User: The target is the bacterial Type-4 uracil-DNA glycosylase.
Target sequence: MADWTSLENECLPCRKCSLGDTRTHVVFGTGSRTAEVMFIGEGPGENEDLQGEPFVGRAGKLLDDMLSIIGLDRKKNIYIANIVKCRPPGNRDPLNIEQDACVGYLQAQIALLKPKIIVFLGRISATRLIGGDFKITRDHGKWFERDGIQMTAIYHPAALLRDPRRRPETFVDLKAIQSKIRELCSHTYTD
The binder is a 64-residue minibinder, and it is the first parent.
Starting binder sequence: MEDLYLKIYPKDGKVRLEIRVRLEKDSSLLKKYGFKDGDTIAEEVFDTKEEAEEQAEKIKKFFS

This is the structural model for those sequences.
Amino acid sequence: MADWTSLENECLPCRKCSLGDTRTHVVFGTGSRTAEVMFIGEGPGENEDLQGEPFVGRAGKLLDDMLSIIGLDRKKNIYIANIVKCRPPGNRDPLNIEQDACVGYLQAQIALLKPKIIVFLGRISATRLIGGDFKITRDHGKWFERDGIQMTAIYHPAALLRDPRRRPETFVDLKAIQSKIRELCSHTYTD
Amino acid sequence: MEDLYLKIYPKDGKVRLEIRVRLEKDSSLLKKYGFKDGDTIAEEVFDTKEEAEEQAEKIKKFFS
Repeated sequence: MADWTSLENECLPCRKCSLGDTRTHVVFGTGSRTAEVMFIGEGPGENEDLQGEPFVGRAGKLLDDMLSIIGLDRKKNIYIANIVKCRPPGNRDPLNIEQDACVGYLQAQIALLKPKIIVFLGRISATRLIGGDFKITRDHGKWFERDGIQMTAIYHPAALLRDPRRRPETFVDLKAIQSKIRELCSHTYTD
Repeated sequence: MEDLYLKIYPKDGKVRLEIRVRLEKDSSLLKKYGFKDGDTIAEEVFDTKEEAEEQAEKIKKFFS
């Protein structure tokens, strides 16, 4: 028997991996705990670590613009979380051992939320949750089903800041996500 | 934004916003996904022109 309060209380003081020694704040996740659509990134950056909130830096602001295009709002109708809850030093990619230590919190969040749709933001989270032969450049915008959940991936907003040439194809992915929400979700767009 | 362009026009008592493909350059990534010049990627429908223009501005911002 898990609930959101117990999960959060367990996660916030966590030191199961060495990232606990260098973080400022655990970044648990944010948004609607009744959301049908969940966005999953890799881990906190500097601003996220300082504020304790996911996607609040430059990449997070671009994510908000992307969400707005398809009628989504981080406070109203989605939930946002990361694979690792603590910032890796220097914003490096999280190591496999760090992901292994932390992913249980994400799995519990998915179990509590029971989303109909998961959208992975970038290579790290998509590869971890979809499967070992996933490649973001080949497979972004493709749909996978795991445990009754429809899963897709798009380029991480940070990648779109660095290479804007990927934005047209990401727009196509966003519209496909919007269509999937209209097909599968009952209350995401009713507010 | 050279790969996409937007059109806003009235139709059937509503306002339509089309997002269409412009493939004047060989380097367009959309070409490799089978899109052709002039294809409509998405069409959105609004009650008012102001709503369509607001959405168009969000889309333009994403590509800016």
Every structure and binding effect discussed here is a computed prediction, not a measurement. The first mutant is A42L/E44R, on the binder's third strand. What do those two residues do in the parent?

Expert: Binder A42 rests against the target's K175, and binder E44 forms a salt bridge with that same lysine. The double substitution is predicted to be very harmful, so the parent stays. The binder shifts in its modelled pose, L42 and R44 only graze the target's I69 and S68, and the salt bridge is gone. A likely factor is charge: arginine cannot pair with a lysine as glutamate does. The share owed to A42L is unknown.

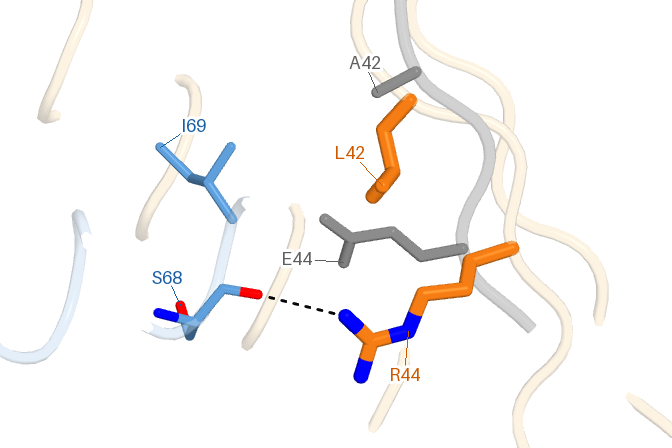
A42L/E44R, with the old side chains in gray, the new ones in orange and the target's S68 and I69 in blue; the old binder is laid onto the new pose. The close-ups each come from a single predicted structure, whose polar contacts are dashed; the text follows the consensus of the predictions, so the two can differ.

User: Next is Y5L/E51Q/F63L, on strand 1 and helix 2. Which of these positions meets the target?

Expert: Only F63, near the end of helix 2, which packs against the target's R167, P168 and F171. Y5 and E51 have no lasting contact. This mutant comes out ahead in the prediction and becomes the new parent. L63 still covers R167 and P168 but no longer reaches F171, while positions 5 and 51 remain out of contact. The contacts therefore don't explain the gain, and it can't be assigned to any one of the three substitutions.

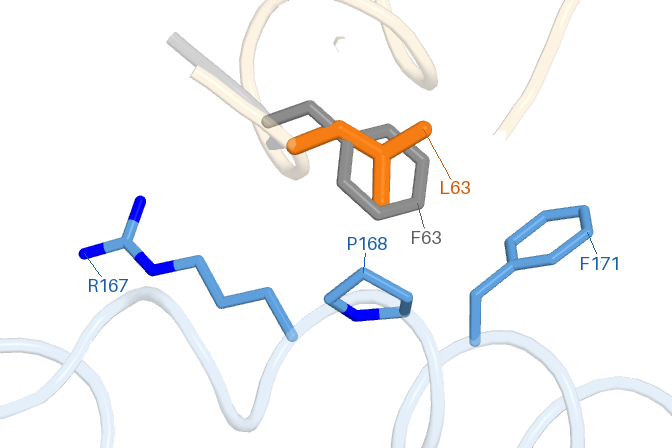
F63L beside the target's R167, P168 and F171.

User: On that parent, try L30Q in helix 1. What does L30 touch?

Expert: Nothing on the target. Even so, predicted affinity rises, and L30Q is carried forward. Q30 makes no target contact either, so the benefit must be indirect. One possible reason is that polar glutamine is more at ease than leucine if this position faces water.

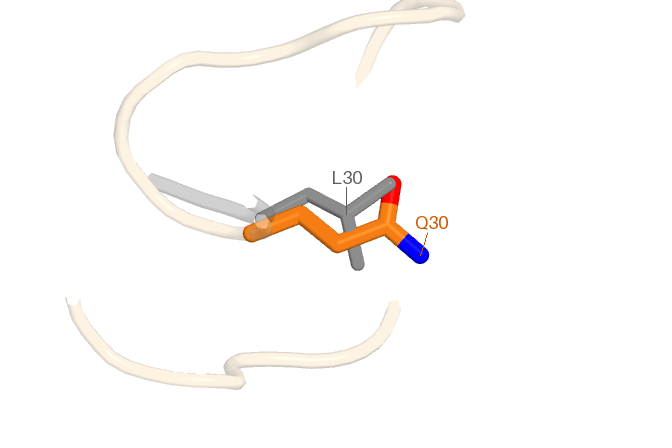
L30Q, with no target residue close enough to be drawn.

User: Now F35A/Q55L/L63F, where the last substitution restores the starting residue. What is at stake?

Expert: F35, in a loop, packs on the target's V172. The side chain of Q55, in helix 2, hydrogen-bonds to the backbone of the target's I69, and L63 covers R167 and P168. Predicted affinity falls sharply, and the parent is kept. A35 loses V172, L55 packs on I69 without the hydrogen bond, and F63 regains F171 but gives up R167. Binder L4 also loses its packing on P168 and F171. Lost polar and greasy contacts probably both contribute, but the three changes can't be separated.

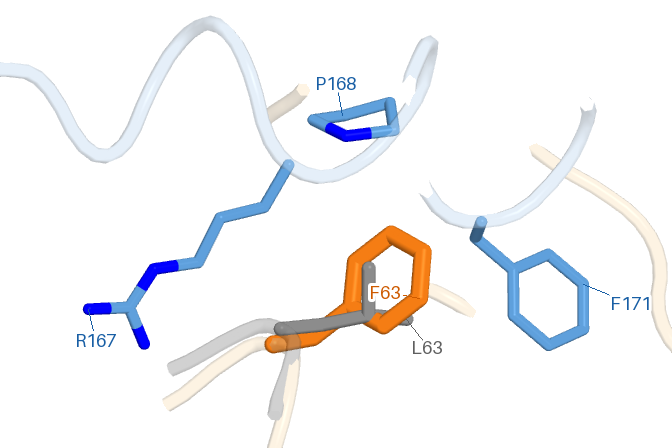
L63F beside the target's R167, P168 and F171.

User: I19E/I59V/F62W changes one residue in strand 2 and two in helix 2. What do the originals do?

Expert: I19 packs on the target's F171, and I59 on I69 and F171. F62 is the most deeply engaged: its ring meets L62, M66, I69, L160, R167, T170 and F171, and its backbone hydrogen-bonds to R167. The triple substitution is predicted to be very harmful, and the parent remains. W62 keeps most of that pocket, even adding a side-chain hydrogen bond to R167's backbone, but loses F171. V59 no longer reaches I69. E19 still lies against F171, where a charged group is probably a poor partner for an aromatic ring. Which change costs most is unresolved.

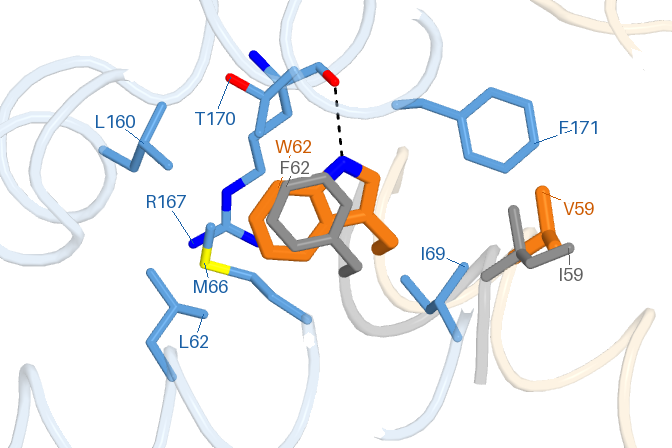
F62W and I59V among the target's L62, M66, I69, L160, R167, T170 and F171.

User: K58Y is a single substitution in helix 2. What does the lysine contribute?

Expert: K58 hydrogen-bonds to the target's S68 and packs against it. The mutant comes out behind in the prediction, so K58 stays in the parent. Y58 has only a glancing contact with I69. With nothing else changed, the loss belongs to this substitution, and the missing contact with S68 is the likely reason.

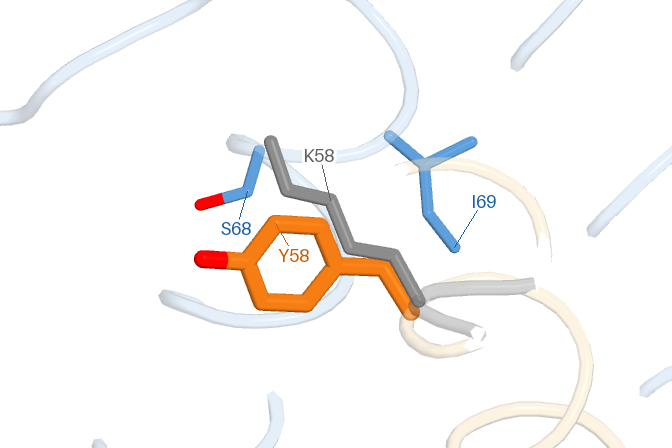
K58Y near the target's S68 and I69.

User: What about Y33G/F35Y/Q55I? What does Y33 do in helix 1?

Expert: Y33 packs on the target's E169 and V172, and its side chain hydrogen-bonds to D173 and to the backbone of E169. F35 packs on V172, and Q55 holds the backbone of I69. Together, the substitutions are predicted to be severely harmful, and the parent is retained. G33 touches nothing, Y35 only brushes V172, and I55 makes weak contact with S68 and I69. Binder K32 gains a salt bridge with E169, which evidently doesn't compensate. Glycine has no side chain to replace tyrosine's contacts, a probable part of the loss.

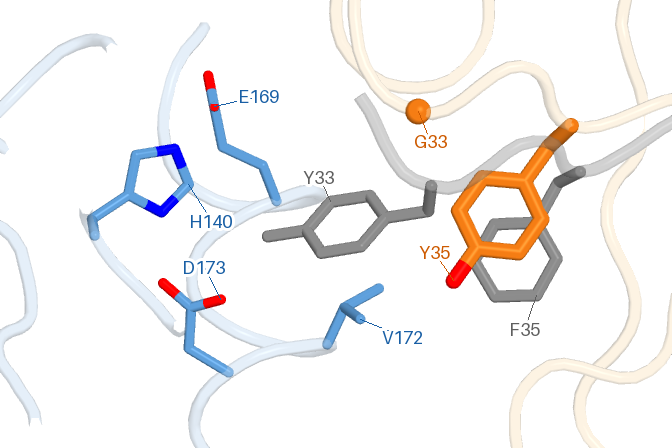
Y33G and F35Y near the target's H140, E169, V172 and D173.

User: Y33L/F62E changes Y33 again, along with the residue in the greasy pocket. How does it fare?

Expert: The parent has Y33's hydrogen bonds to E169 and D173 and F62's broad packing to lose. Predicted affinity drops steeply, and neither substitution is kept. The model settles on no reliable placement for this mutant, so its new contacts can't be read. A negative charge is probably unwelcome among L62, M66 and I69 of the target, though Y33L may share the blame.

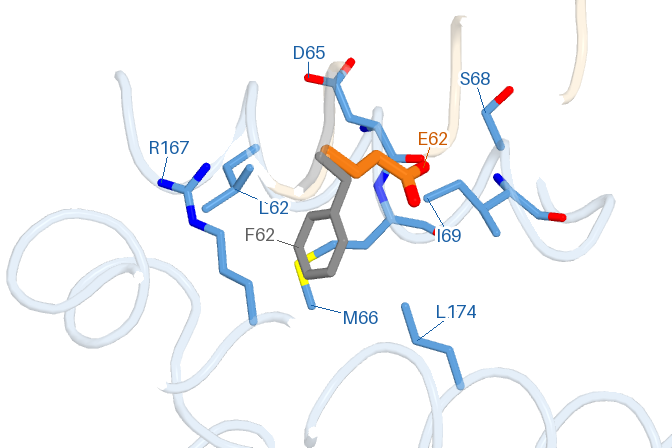
F62E, laid onto the earlier design's pose, near the target's L62, D65, M66, S68, I69, R167 and L174.

User: Consider E2K/K32T/Y33E. What do the first two residues do?

Expert: E2, near the start of the chain, has no lasting target contact. K32, in helix 1, packs on the target's H140 and hydrogen-bonds to the backbones of R138 and H140. Y33 has its usual contacts with E169, V172 and D173. The mutant comes out behind in the prediction, and the parent is unchanged. T32 hydrogen-bonds to E169 and E33 to H140, but E33 also sits close to E169. Repulsion between those like charges is a plausible cost, with the loss of K32's contacts another candidate.

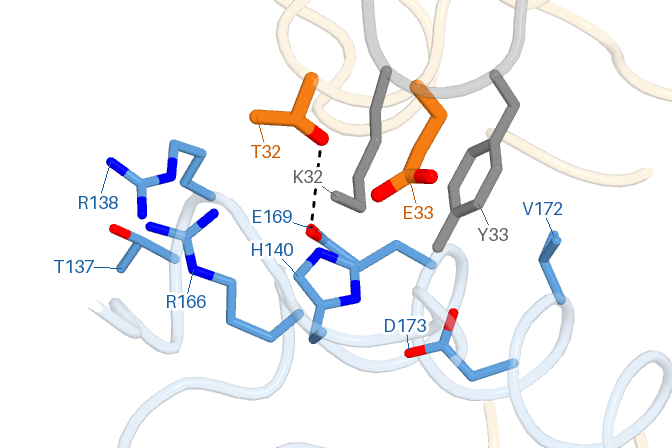
Y33E and K32T near the target's T137, R138, H140, R166, E169, V172 and D173.

User: L4F/Y33G/I59F puts larger rings at two positions and removes one at the third. What did they touch before?

Expert: L4, in strand 1, packs on the target's P168 and F171, I59 on I69 and F171, and Y33 on E169 and V172, with its hydrogen bonds alongside. This combination is predicted to be harmful, so the parent stands. F4 adds V172 and F59 adds K175, yet G33 is left without contacts. The extra packing doesn't rescue the mutant. Losing the tyrosine is a reasonable suspect, but not an isolated cause.

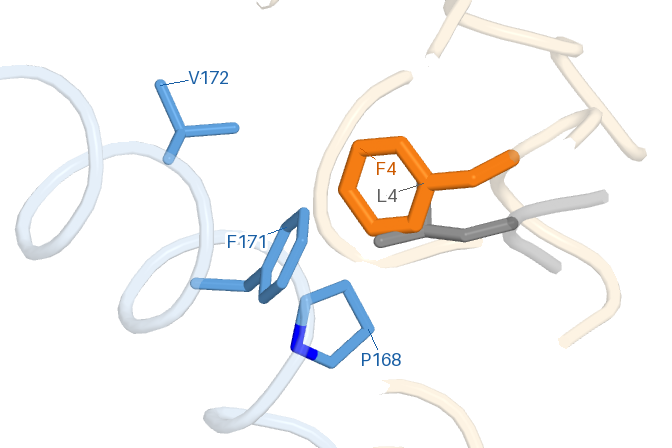
L4F beside the target's P168, F171 and V172.

User: E2D/D3K lies at the start of the chain. Is either residue in contact?

Expert: Neither has a steady target contact in this parent. The pair is predicted to be helpful and becomes the new parent. D2 comes only marginally near P168, K3 touches nothing, and binder I41 even loses its packing on V172. The contacts offer no explanation, and the two substitutions can't be told apart.

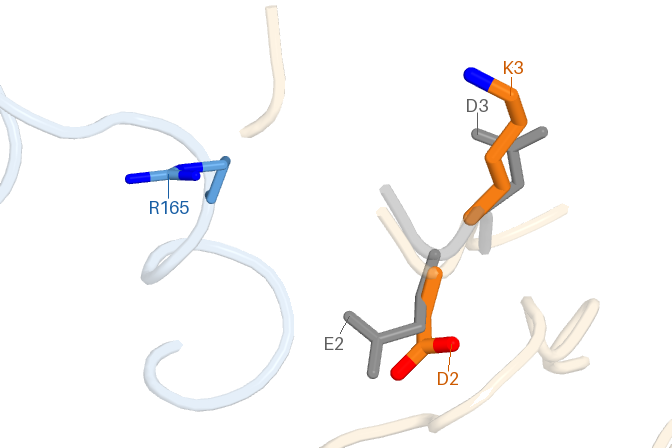
E2D and D3K near the target's R165.

User: Now L4F/Y33L/K61E. What is K61's role?

Expert: K61, in helix 2, forms a salt bridge with the target's D65 and packs on it. L4 covers P168 and F171, and Y33 has its hydrogen bonds and packing around E169. Predicted affinity falls, and the mutant is set aside. F4 keeps L4's contacts, but L33 only skims V172 and E61 loses D65. Reversing the charge opposite an aspartate is a likely penalty, and leucine cannot make tyrosine's hydrogen bonds. Their shares are unknown.

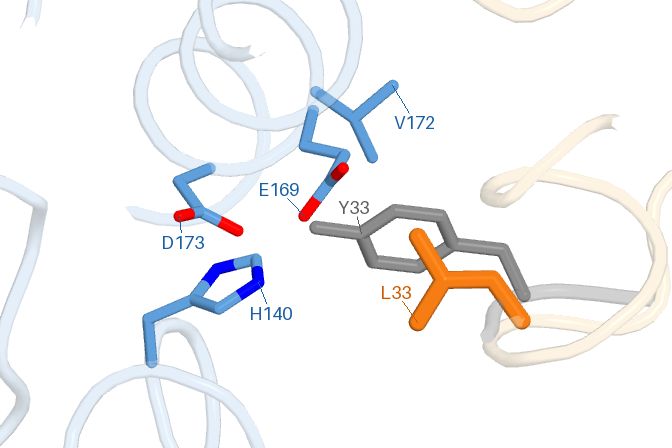
Y33L near the target's H140, E169, V172 and D173.

User: S28A removes a hydroxyl in helix 1. What was it doing?

Expert: S28 hydrogen-bonds to the target's E169 and packs against it. The substitution is predicted to be harmless, with no real change in either direction, and the parent keeps its serine. A28 still packs on E169, so that hydrogen bond probably adds little.

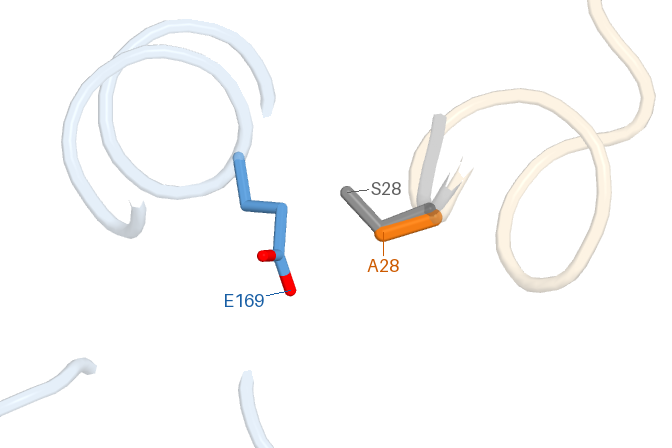
S28A beside the target's E169.

User: L4Q/Y33F/F62K alters three contact residues. What happens?

Expert: At stake are L4's packing on P168 and F171, Y33's hydrogen bonds to E169 and D173, and F62's hold on the greasy pocket. The mutant falls far behind in the prediction, and the parent survives. Its placement is too uncertain for contacts to be read. A positive charge at position 62 is probably ill suited to greasy surroundings, but the other two changes may also matter.

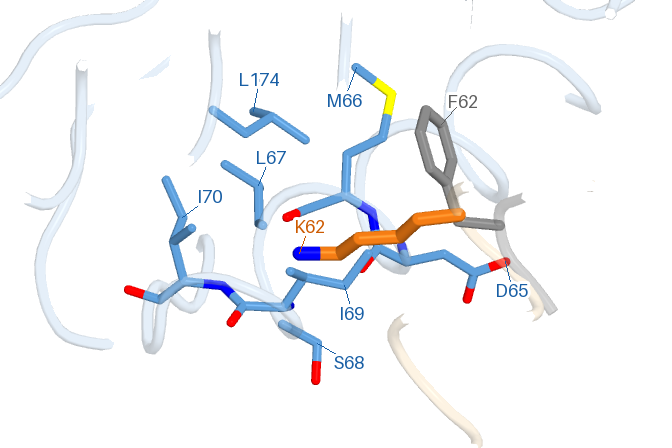
F62K, laid onto the earlier design's pose, near the target's D65, M66, L67, S68, I69, I70 and L174.

User: F35M/I41T/F62L includes a milder change at 62. What do the other two residues touch?

Expert: F35 packs on the target's V172, and I41, in strand 3, packs on F171. The triple substitution is predicted to be strongly detrimental, so nothing is carried forward. The binder shifts: M35 and T41 touch nothing, L4 loses P168 and F171, and L62 keeps only M66, I69 and F171, plus its backbone hydrogen bond to R167. Leucine is smaller than phenylalanine and lacks its ring, so it probably fills the pocket less well, although the other changes may drive the shift.

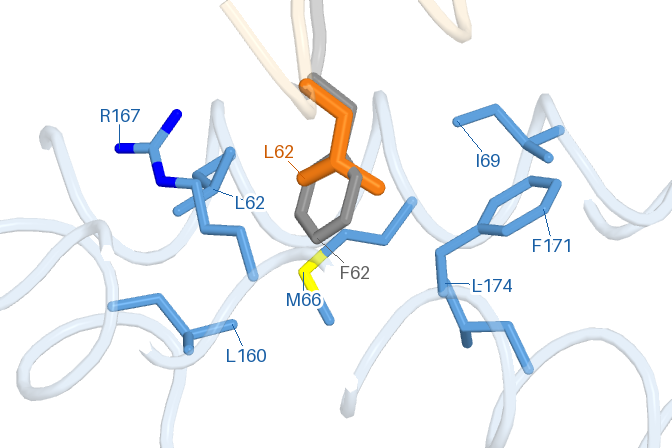
F62L near the target's L62, M66, I69, L160, R167, F171 and L174.

User: F35Y now stands alone. Does the added hydroxyl matter?

Expert: F35 packs on the target's V172. By the prediction, the substitution is neutral, and the parent keeps phenylalanine. Y35 packs on V172 too, so an aromatic ring with or without a hydroxyl seems to serve here.

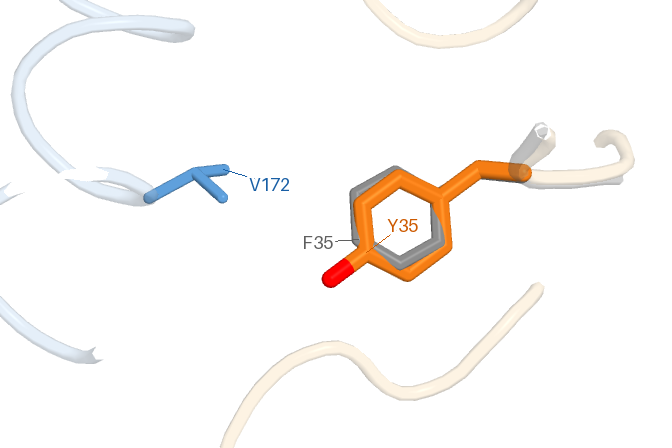
F35Y beside the target's V172.

User: A42L/F62I revisits two positions. What might change?

Expert: A42 packs on the target's K175, while F62 fills its usual pocket. The mutant comes out behind in the prediction, and the parent holds. L42 adds F171 to K175, but I62 loses L160, R167's side chain, T170 and F171, gaining only D65. Binder I41 also lets go of F171. Replacing the flat ring with a smaller, branched chain is a probable cause, though A42L isn't cleared.

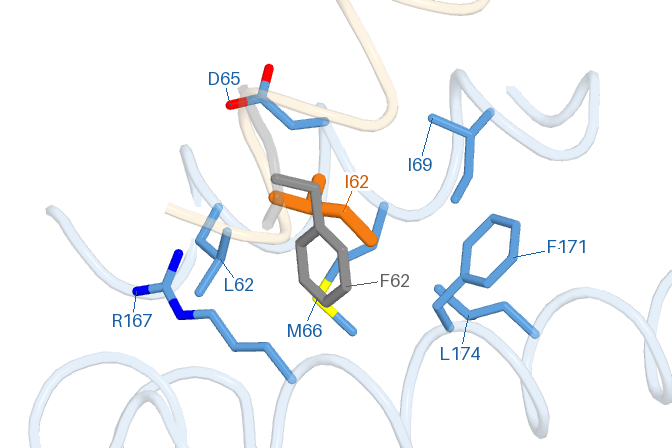
F62I near the target's L62, D65, M66, I69, R167, F171 and L174.

User: And V45I, in strand 3?

Expert: V45 has no lasting contact with the target. The prediction shows essentially no effect, and the parent keeps valine. I45 makes no contact either, which fits a small change between two similar greasy side chains.

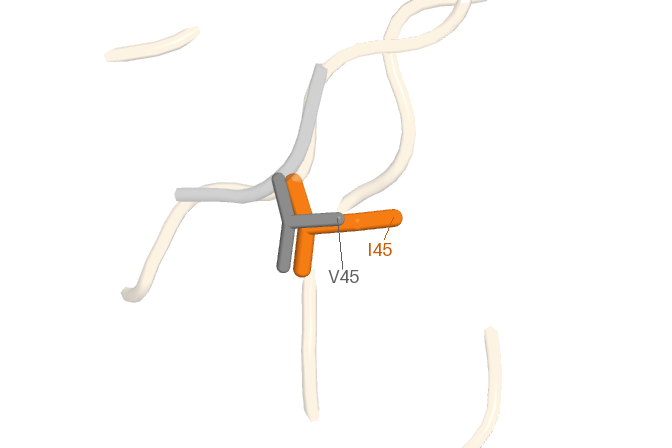
V45I, with no target residue close enough to be drawn.

User: Which design is the overall best?

Expert: The parent carrying Y5L, E51Q, F63L, L30Q, E2D and D3K. Its predicted affinity is far above that of the starting binder.
Final binder sequence: MDKLLLKIYPKDGKVRLEIRVRLEKDSSLQKKYGFKDGDTIAEEVFDTKEQAEEQAEKIKKFLS

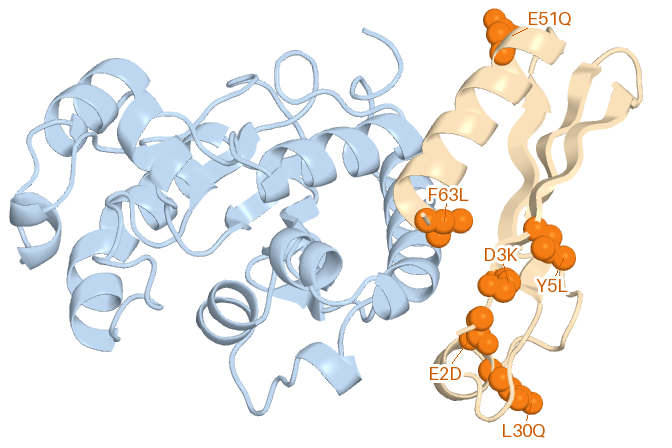
The whole final complex, with the target in pale blue, the binder in pale orange and the side chains that differ from the start as orange spheres.

User: What does this target want from a binder?

Expert: The predictions favor a large aromatic side chain at position 62, set among the target's L62, M66, I69, L160, T170 and F171. Tryptophan, leucine, isoleucine, glutamate and lysine all appear there in losing mutants, though never alone. Around it, keep greasy residues at 4, 19, 41 and 59 against P168, F171 and I69. An aromatic at 35 suits V172, and tyrosine is as good as phenylalanine.

The rim calls for polar and charged partners. K58 for S68 has the clearest support, because K58Y was tested alone. Keep K61 opposite D65, E44 opposite K175, Q55 on the backbone of I69, and Y33 near E169 and D173. The evidence for these four comes only from combined substitutions.

Avoid placing like charges together, putting charge in the greasy pocket, or trading a hydrogen-bonding side chain for a greasy one without checking what is lost. S28A shows that not every hydrogen bond matters. Finally, look beyond the contacts: most of the substitutions carried forward sit where the binder hardly touches the target, and their predicted benefit remains largely unexplained.